User: The target is a bacterial enzyme of the catechol 2,3-dioxygenase-like lactoylglutathione lyase family: MAAIRYIVNDVGEAVSFYTTHLGFALEQQFGPAMAILTREDLTLWVAGPLASAYRAMPDGRQPAPGGWNRIVLEVRSDLAALVSALREKEVRFRNDIVEGPGGRQILCEDPSGNAIELFEAKQA

The starting design is a 65-residue minibinder: PTRRERLERKAQSIIDIWMRYVFPGEAYKLEKRGGSAAEIERARRRVAREARASARAFLERNLAQ

Modelled complex:
């Protein structure tokens, strides 16, 4: 099995965010240290400061949330409506909806600042 | 495999994840603070108890259905 791992500042907060706003299900929680979330065929591990994934690298670099790598969640209907609803829930966004040849996209953030792409494919 | 056998394997996987990904984080923090081998072993035993409790709770929820 393959999975994506996100470093988060607080596991409970991350679980609440992904399950409340983005349609994830909590598969298993491991105390405050980590949790496994699922959505369709995507498995997401969230790891907080108490998990082994948070240990500093041998050269001293500290794993941290953020960056530009992201999970991509396909939105089947009206991306603009979803974005408006998430803005009302105070979900942070990095940009506005961008048109591209394959469809529309936008980047939002989880509470730790990890990127999530919401993508609406162009319909036939 | 039977439904019971699948659930028991998942319960063991829960234990394995606790010991592979949670305990080493606690051991790391203890080592950084100068913790002794005895303190690290106590942490391992505590995490193992949590792991077994978590696996037991999983089985109780799913075997009751």
């Amino acid at each position: 099995m393959a999975a994506i791992r996100y470093i988060v500042n607080d596991v409970g907060e991350a679980v609440s965010f992904y399950t409340t706003h983005l349609g994830f299900a909590l598969e298993q929680q491991f105390g405050p240290a980590m949790a496994i979330l699922t959505r369709e065929d995507l498995t997401l591990w969230v790891a907080g400061p108490l998990a082994s994934a948070y240990r500093a690298m041998p050269d001293g670099r500290q794993p941290a949330p953020g960056g530009w790598n992201r999970i991509v969640l396909e939105v089947r209907s009206d991306l603009a409506a979803l974005v408006s609803a998430l803005r009302e829930k105070e979900v942070r966004f990095r940009n506005d909806i961008v048109e591209g040849p394959g469809g529309r996209q936008i980047l939002c953030e989880d509470p730790s600042g990890n990127a999530i792409e919401l993508f609406e494919a162009k319909q036939a | 495999p039977t439904r019971r056998e699948r659930l028991e394997r998942k319960a063991q996987s829960i234990i394995d994840i606790w010991m592979r990904y949670v305990f080493p984080g606690e051991a790391y923090k203890l080592e950084k603070r100068g913790g002794s081998a005895a303190e690290i072993e106590r942490a391992r035993r505590r995490v193992a108890r949590e792991a077994r409790a978590s696996a037991r709770a999983f089985l109780e929820r799913n075997l009751a259905q």

Where do they meet?

Reply: The binder's first helix lies across target strands bearing Arg5, Glu27, Gln28, Phe30, Ala33, Met34 and Trp45, and reaches the target's mostly looped stretch from Leu50 to Ala56. All structures here, and all verdicts on whether a mutation strengthens, weakens or preserves binding, are computed rather than measured. Each mutant is compared with the working design, the best one so far.

User: Does P24G hurt binding?

Reply: Yes, it is predicted to hurt. Like proline, glycine only grazes target Ser52 and Arg55, but elsewhere binder Lys10 loses its salt bridge, Tyr21 a hydrogen bond and Lys29 its packing. A more flexible first helix may be the cause.

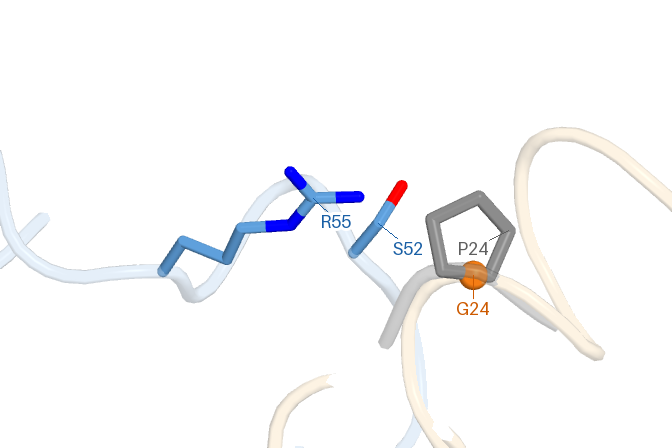
P24G beside target Ser52 and Arg55, with the old side chain gray, the new one orange and target residues blue. The close-ups each come from a single predicted structure, whose polar contacts are dashed; the text follows the consensus of the predictions, so the two can differ.

User: How would you rate I14T?

Reply: Very harmful, most likely. Binder Ile14 rests against target Gln28, and with threonine no reliable bound arrangement emerges. A smaller, polar side chain probably cannot supply the same packing.

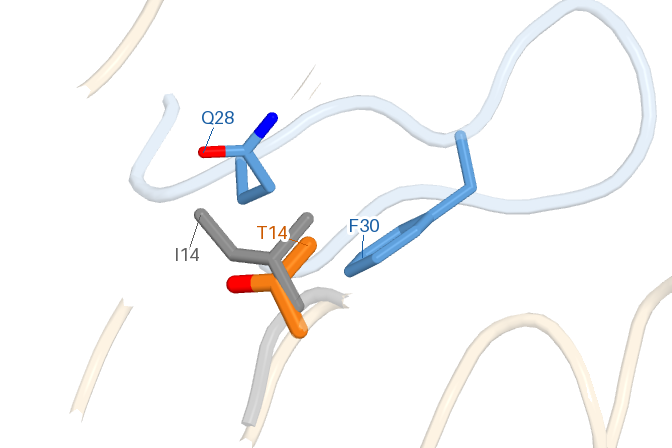
I14T overlaid on the working design's pose, with target Gln28 and Phe30.

User: Does K29L give better affinity than the working design has?

Reply: Yes, better predicted affinity, and K29L joins the working design. Both side chains pack against Leu50 in the target's loop, but leucine plausibly suits that hydrophobic neighbour better than charged lysine does.

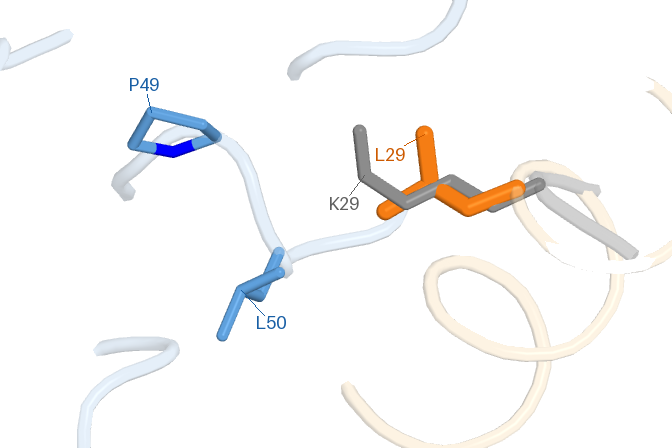
K29L beside target Pro49 and Leu50.

User: Is I17V bad for binding?

Reply: Yes, the predicted loss is large. Binder Ile17 sits against target Phe30, Met34 and Trp45, and the mutant cannot be placed with confidence. Valine is just one carbon smaller, which suggests this hydrophobic patch needs to be filled closely.

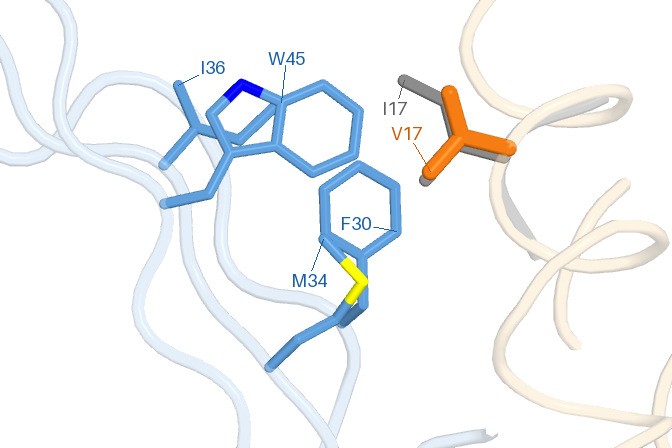
I17V overlaid on the working design's pose, with target Phe30, Met34, Ile36 and Trp45.

User: What is the verdict on G25V?

Reply: Most likely very harmful. Binder Gly25 skims target Leu50, Ala51 and Ser52, and valine leaves the binding mode uncertain. The helix may pass too close to the target here to accommodate a branched side chain.

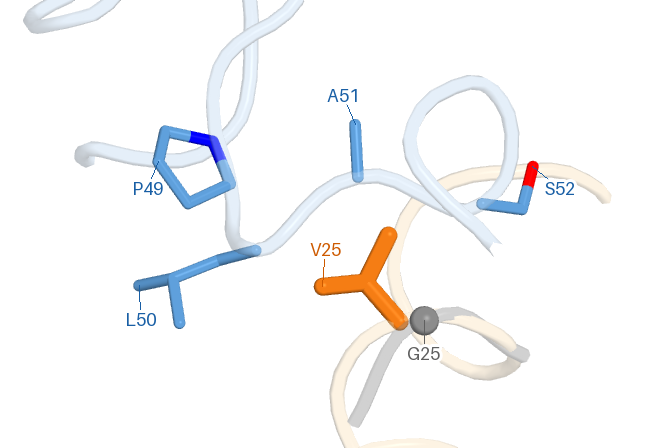
G25V overlaid on the working design's pose, with target Pro49 through Ser52.

User: Does Y21E improve affinity?

Reply: Yes, computed affinity improves, so the working design now carries Y21E along with K29L. Binder Tyr21 packs against target Arg5 and Trp45 and makes backbone hydrogen bonds with target Ser52. Glutamate keeps those bonds and the Trp45 contact, forms a salt bridge with Arg5, packs against target Met34 and adds a hydrogen bond to Ser52. Binder Arg20 also gains a backbone hydrogen bond with that serine, and binder Pro24 settles against it. Pairing an acid with the arginine probably anchors this polar network.

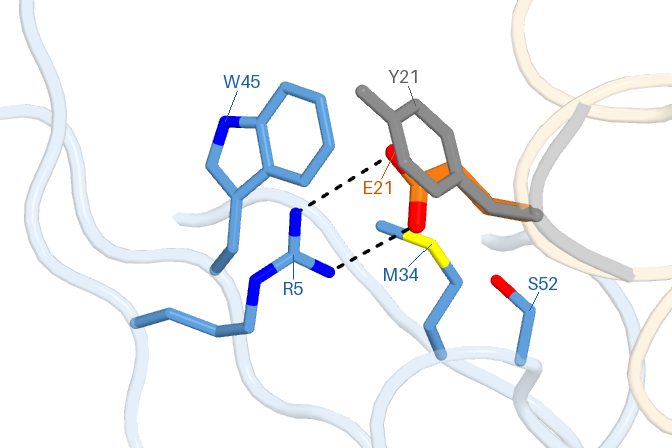
Y21E among target Arg5, Met34, Trp45 and Ser52.

User: Does Y28I weaken binding?

Reply: Yes, modelled binding is weaker. Binder Tyr28 lies against target Arg55 and hydrogen-bonds to the backbone of target Ala56. Isoleucine keeps the packing but has no hydroxyl for that bond, which may explain the loss.

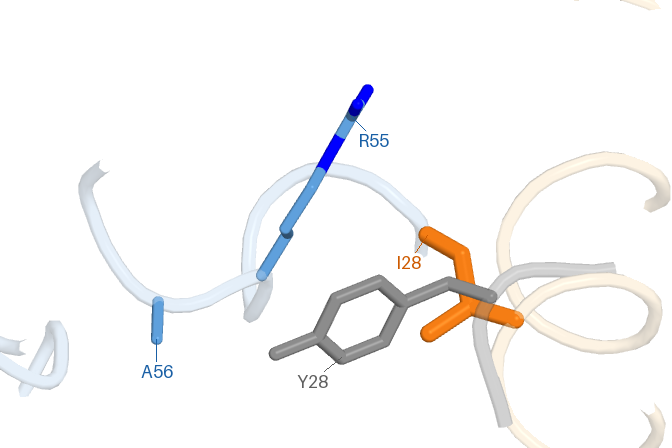
Y28I beside target Arg55 and Ala56.

User: How does W18F rate?

Reply: Harmful, by prediction. Either ring packs against target Phe30, but Ser54, on the binder's second helix, loses its hydrogen bond to target Gln28. The larger tryptophan may help seat the binder so that both helices reach the target.

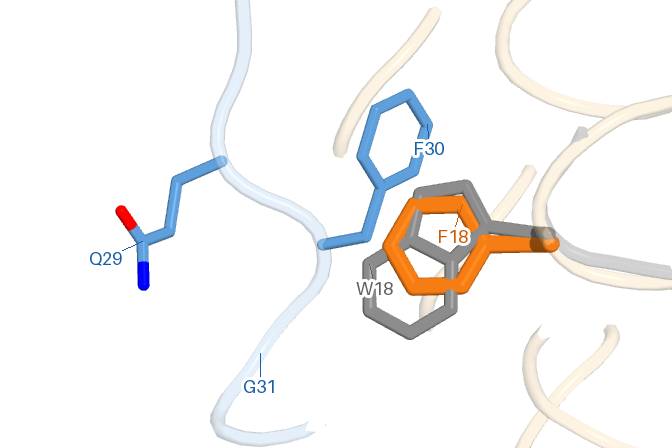
W18F beside target Gln29, Phe30 and Gly31.

User: Does I17Y bind more tightly than the working design?

Reply: No, predicted affinity is far poorer. Binder Ile17 nestles against target Phe30 and Met34, whereas tyrosine yields no convincing complex. Since both a smaller and a larger residue fare badly, the patch appears to select for shape.

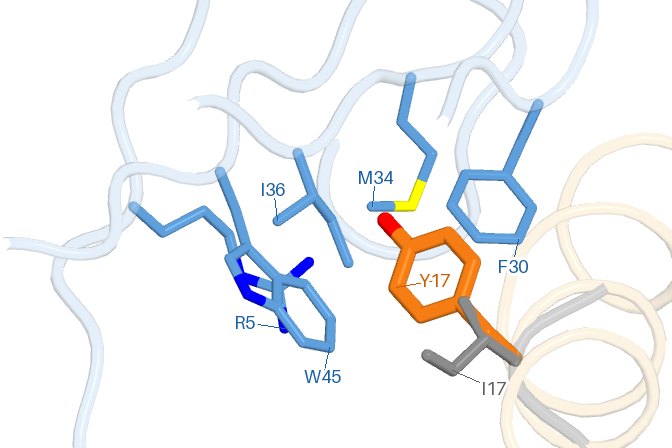
I17Y overlaid on the working design's pose, with target Arg5, Phe30, Met34, Ile36 and Trp45.

User: Does Y28E hurt binding?

Reply: Yes, it is expected to. Glutamate still lies against target Arg55, but forms no salt bridge with it and loses the bond to the backbone of target Ala56. As with isoleucine, tyrosine's reach and hydrogen-bond donor seem to be missed, and a nearby opposite charge does not make up for them.

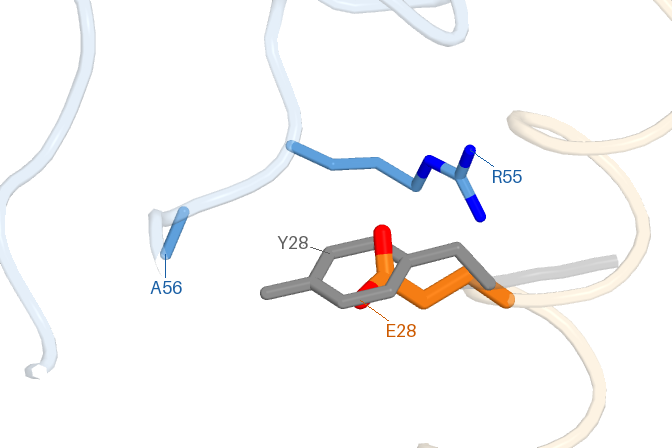
Y28E beside target Arg55 and Ala56.

User: How would you judge G25L?

Reply: Very harmful, most likely. Glycine's light contact with target Leu50, Ala51 and Ser52 gives way to a complex with no dependable geometry. Leucine suits helices better than valine does, so crowding looks a likelier shared cause than poor helix formation.

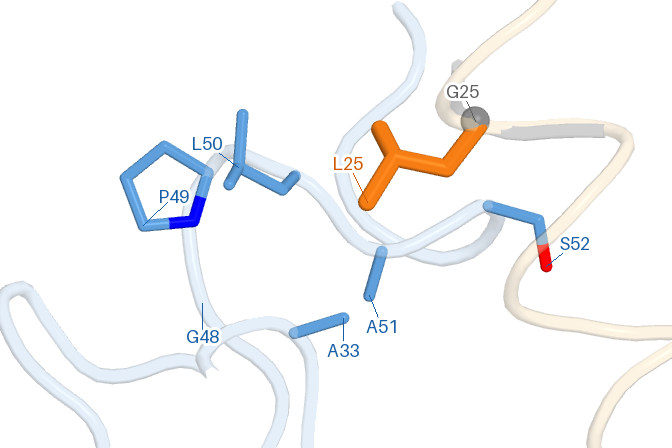
G25L overlaid on the working design's pose, with target Ala33 and Gly48 through Ser52.

User: Does K10G raise affinity?

Reply: No, computed affinity falls. Binder Lys10 forms a salt bridge with target Glu27, while glycine makes no lasting contact. Losing the charge pair is the simplest explanation, though glycine may also loosen the helix.

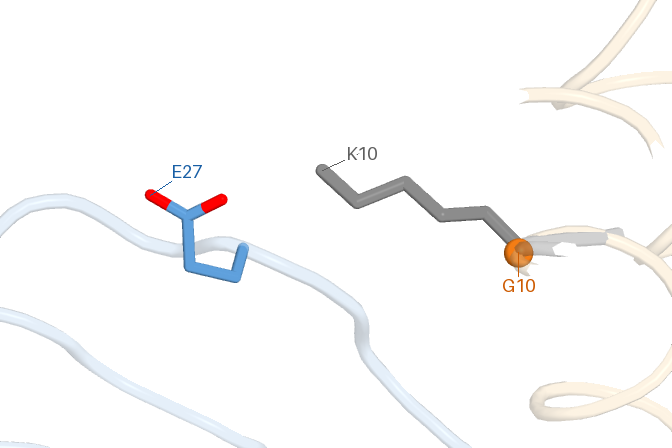
K10G beside target Glu27.

User: Does binding suffer with L29A?

Reply: Yes, it is predicted to suffer. In the current working design, binder Leu29 only brushes target Pro49 and Leu50, and alanine has no consistent contact at all. Even light hydrophobic cover of this loop seems to count.

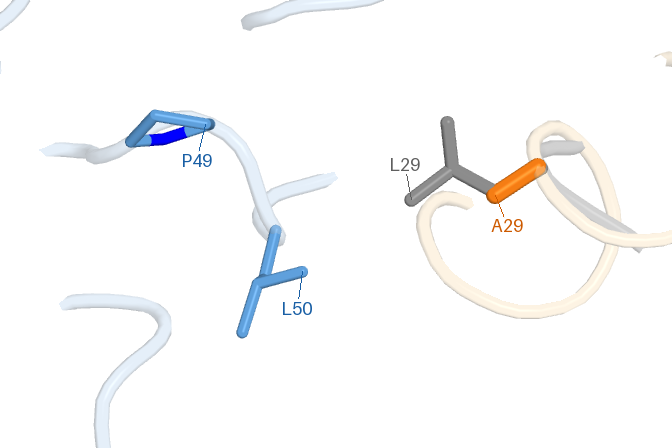
L29A beside target Pro49 and Leu50.

User: How does G25F rate as a modification?

Reply: Strongly harmful in the prediction. Where glycine lies close to target Leu50, Ala51 and Ser52, phenylalanine leaves no trustworthy placement for the binder. That fits the lack of room inferred from valine and leucine.

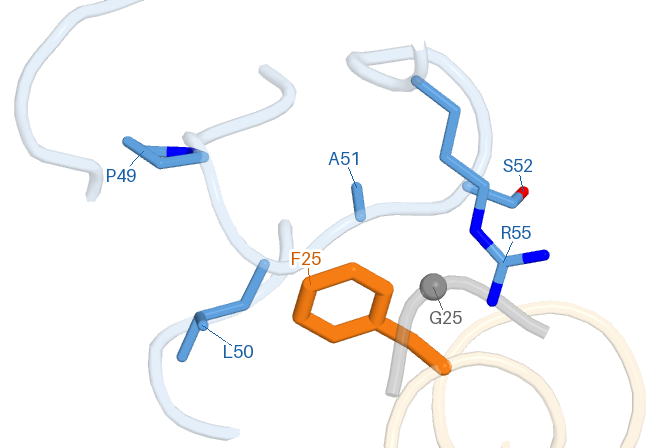
G25F with target Pro49 through Ser52 and Arg55.

User: Does E21V give better affinity?

Reply: No, modelled affinity is much poorer, and the bound position is uncertain. Valine cannot reproduce binder Glu21's salt bridge with target Arg5 or its side-chain hydrogen bonding to target Ser52. Hydrophobic character alone seems insufficient, even beside target Met34 and Trp45.

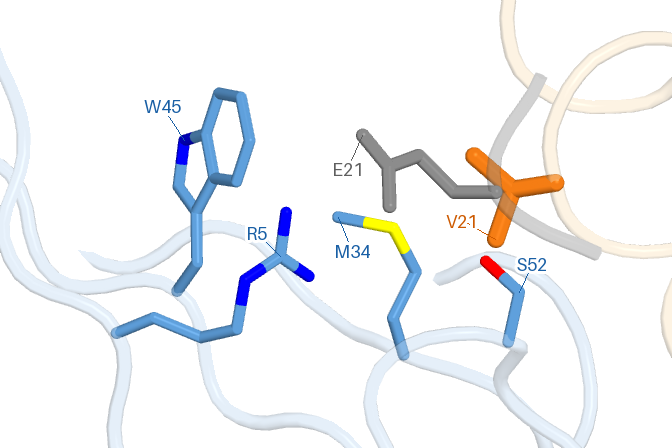
E21V among target Arg5, Met34, Trp45 and Ser52.

User: Does P24G hurt now that the binder has Glu21 and Leu29?

Reply: No, predicted binding is essentially unchanged, and the working design keeps proline. Glycine touches target Ser52 more lightly. Binder Glu21 loses its packing against target Trp45 and a backbone hydrogen bond to Ser52, while binder Val22 shifts from target Ala33 to Phe30. These contacts do not explain why the mutation is tolerated now, but its effect evidently depends on the rest of the sequence.

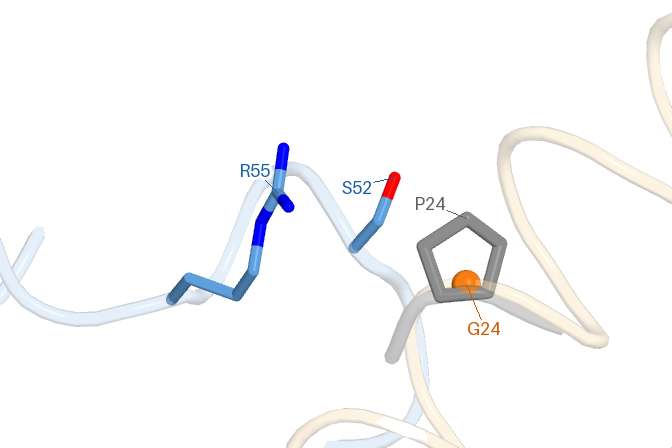
P24G beside target Ser52 and Arg55.

User: What is your rating of L29I?

Reply: Neutral, most likely, so leucine stays. Isoleucine packs against target Leu50, where leucine just skirts that residue and target Pro49. The closer contact brings no clear predicted gain, and either hydrophobic side chain appears adequate.

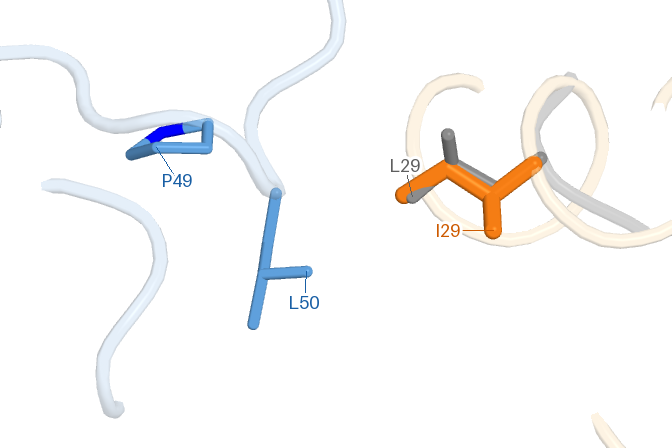
L29I beside target Pro49 and Leu50.

User: Is affinity higher with E21R?

Reply: No, it is predicted to be far lower, with no well-defined complex. The mutation replaces the acid paired with target Arg5 by a longer, positive side chain, which probably repels that arginine and disrupts the bonds to target Ser52.

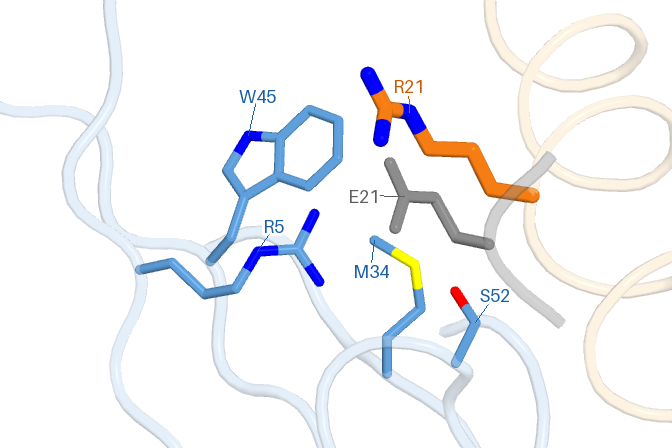
E21R among target Arg5, Met34, Trp45 and Ser52.

User: Does R61T impair binding?

Reply: No, computed binding is about the same, and the mutation is not carried forward. Arg61, on the binder's second helix, has only glancing contact with target Gln28, and threonine has none that persists. There seems to be little to lose here.

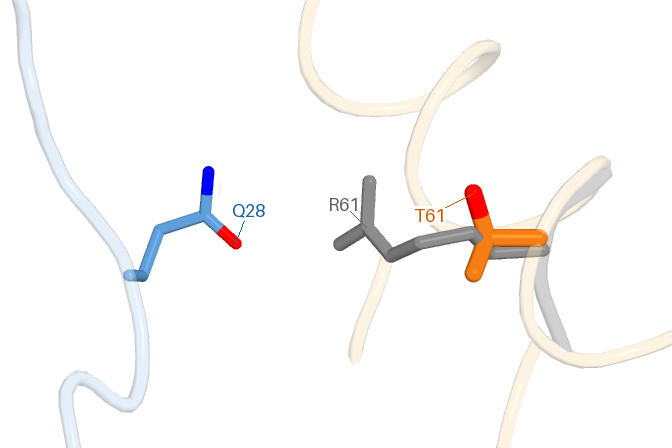
R61T beside target Gln28.

User: Which design is best overall?

Reply: The one carrying K29L and Y21E. It is predicted to bind far better than the starting design, and its interface is modelled with confidence.

Its sequence is: PTRRERLERKAQSIIDIWMREVFPGEAYLLEKRGGSAAEIERARRRVAREARASARAFLERNLAQ

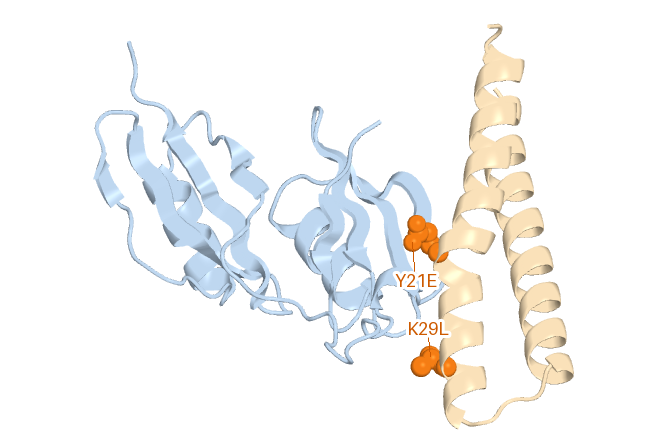
The whole final complex, with the target pale blue, the binder pale orange and the side chains from Y21E and K29L as orange spheres.

User: What does this target want from a binder?

Reply: The predictions favor an interface carried by the binder's first helix, with closely fitted hydrophobic side chains next to a polar anchor. Binder Ile14 packs against target Gln28, binder Ile17 against target Phe30 and Met34, and binder Trp18 against that same Phe30. The anchor is glutamate at binder position 21, which pairs with target Arg5 and hydrogen-bonds to target Ser52.

Along the target's loop, they favor glycine at binder position 25, where space appears tight, tyrosine at 28 to reach the backbone of target Ala56, and leucine or isoleucine at 29 beside target Leu50. At the other end of the site, lysine at binder position 10 complements target Glu27. Binder position 61 tolerates threonine, while proline is the safer choice at 24, since glycine matches it only in the improved design.

The predictions argue most strongly against threonine at binder position 14, valine or tyrosine at 17, valine or arginine at 21, and bulk at 25. They also disfavor trimming binder Lys10, Trp18 or Leu29, and giving up the hydrogen bond made by binder Tyr28.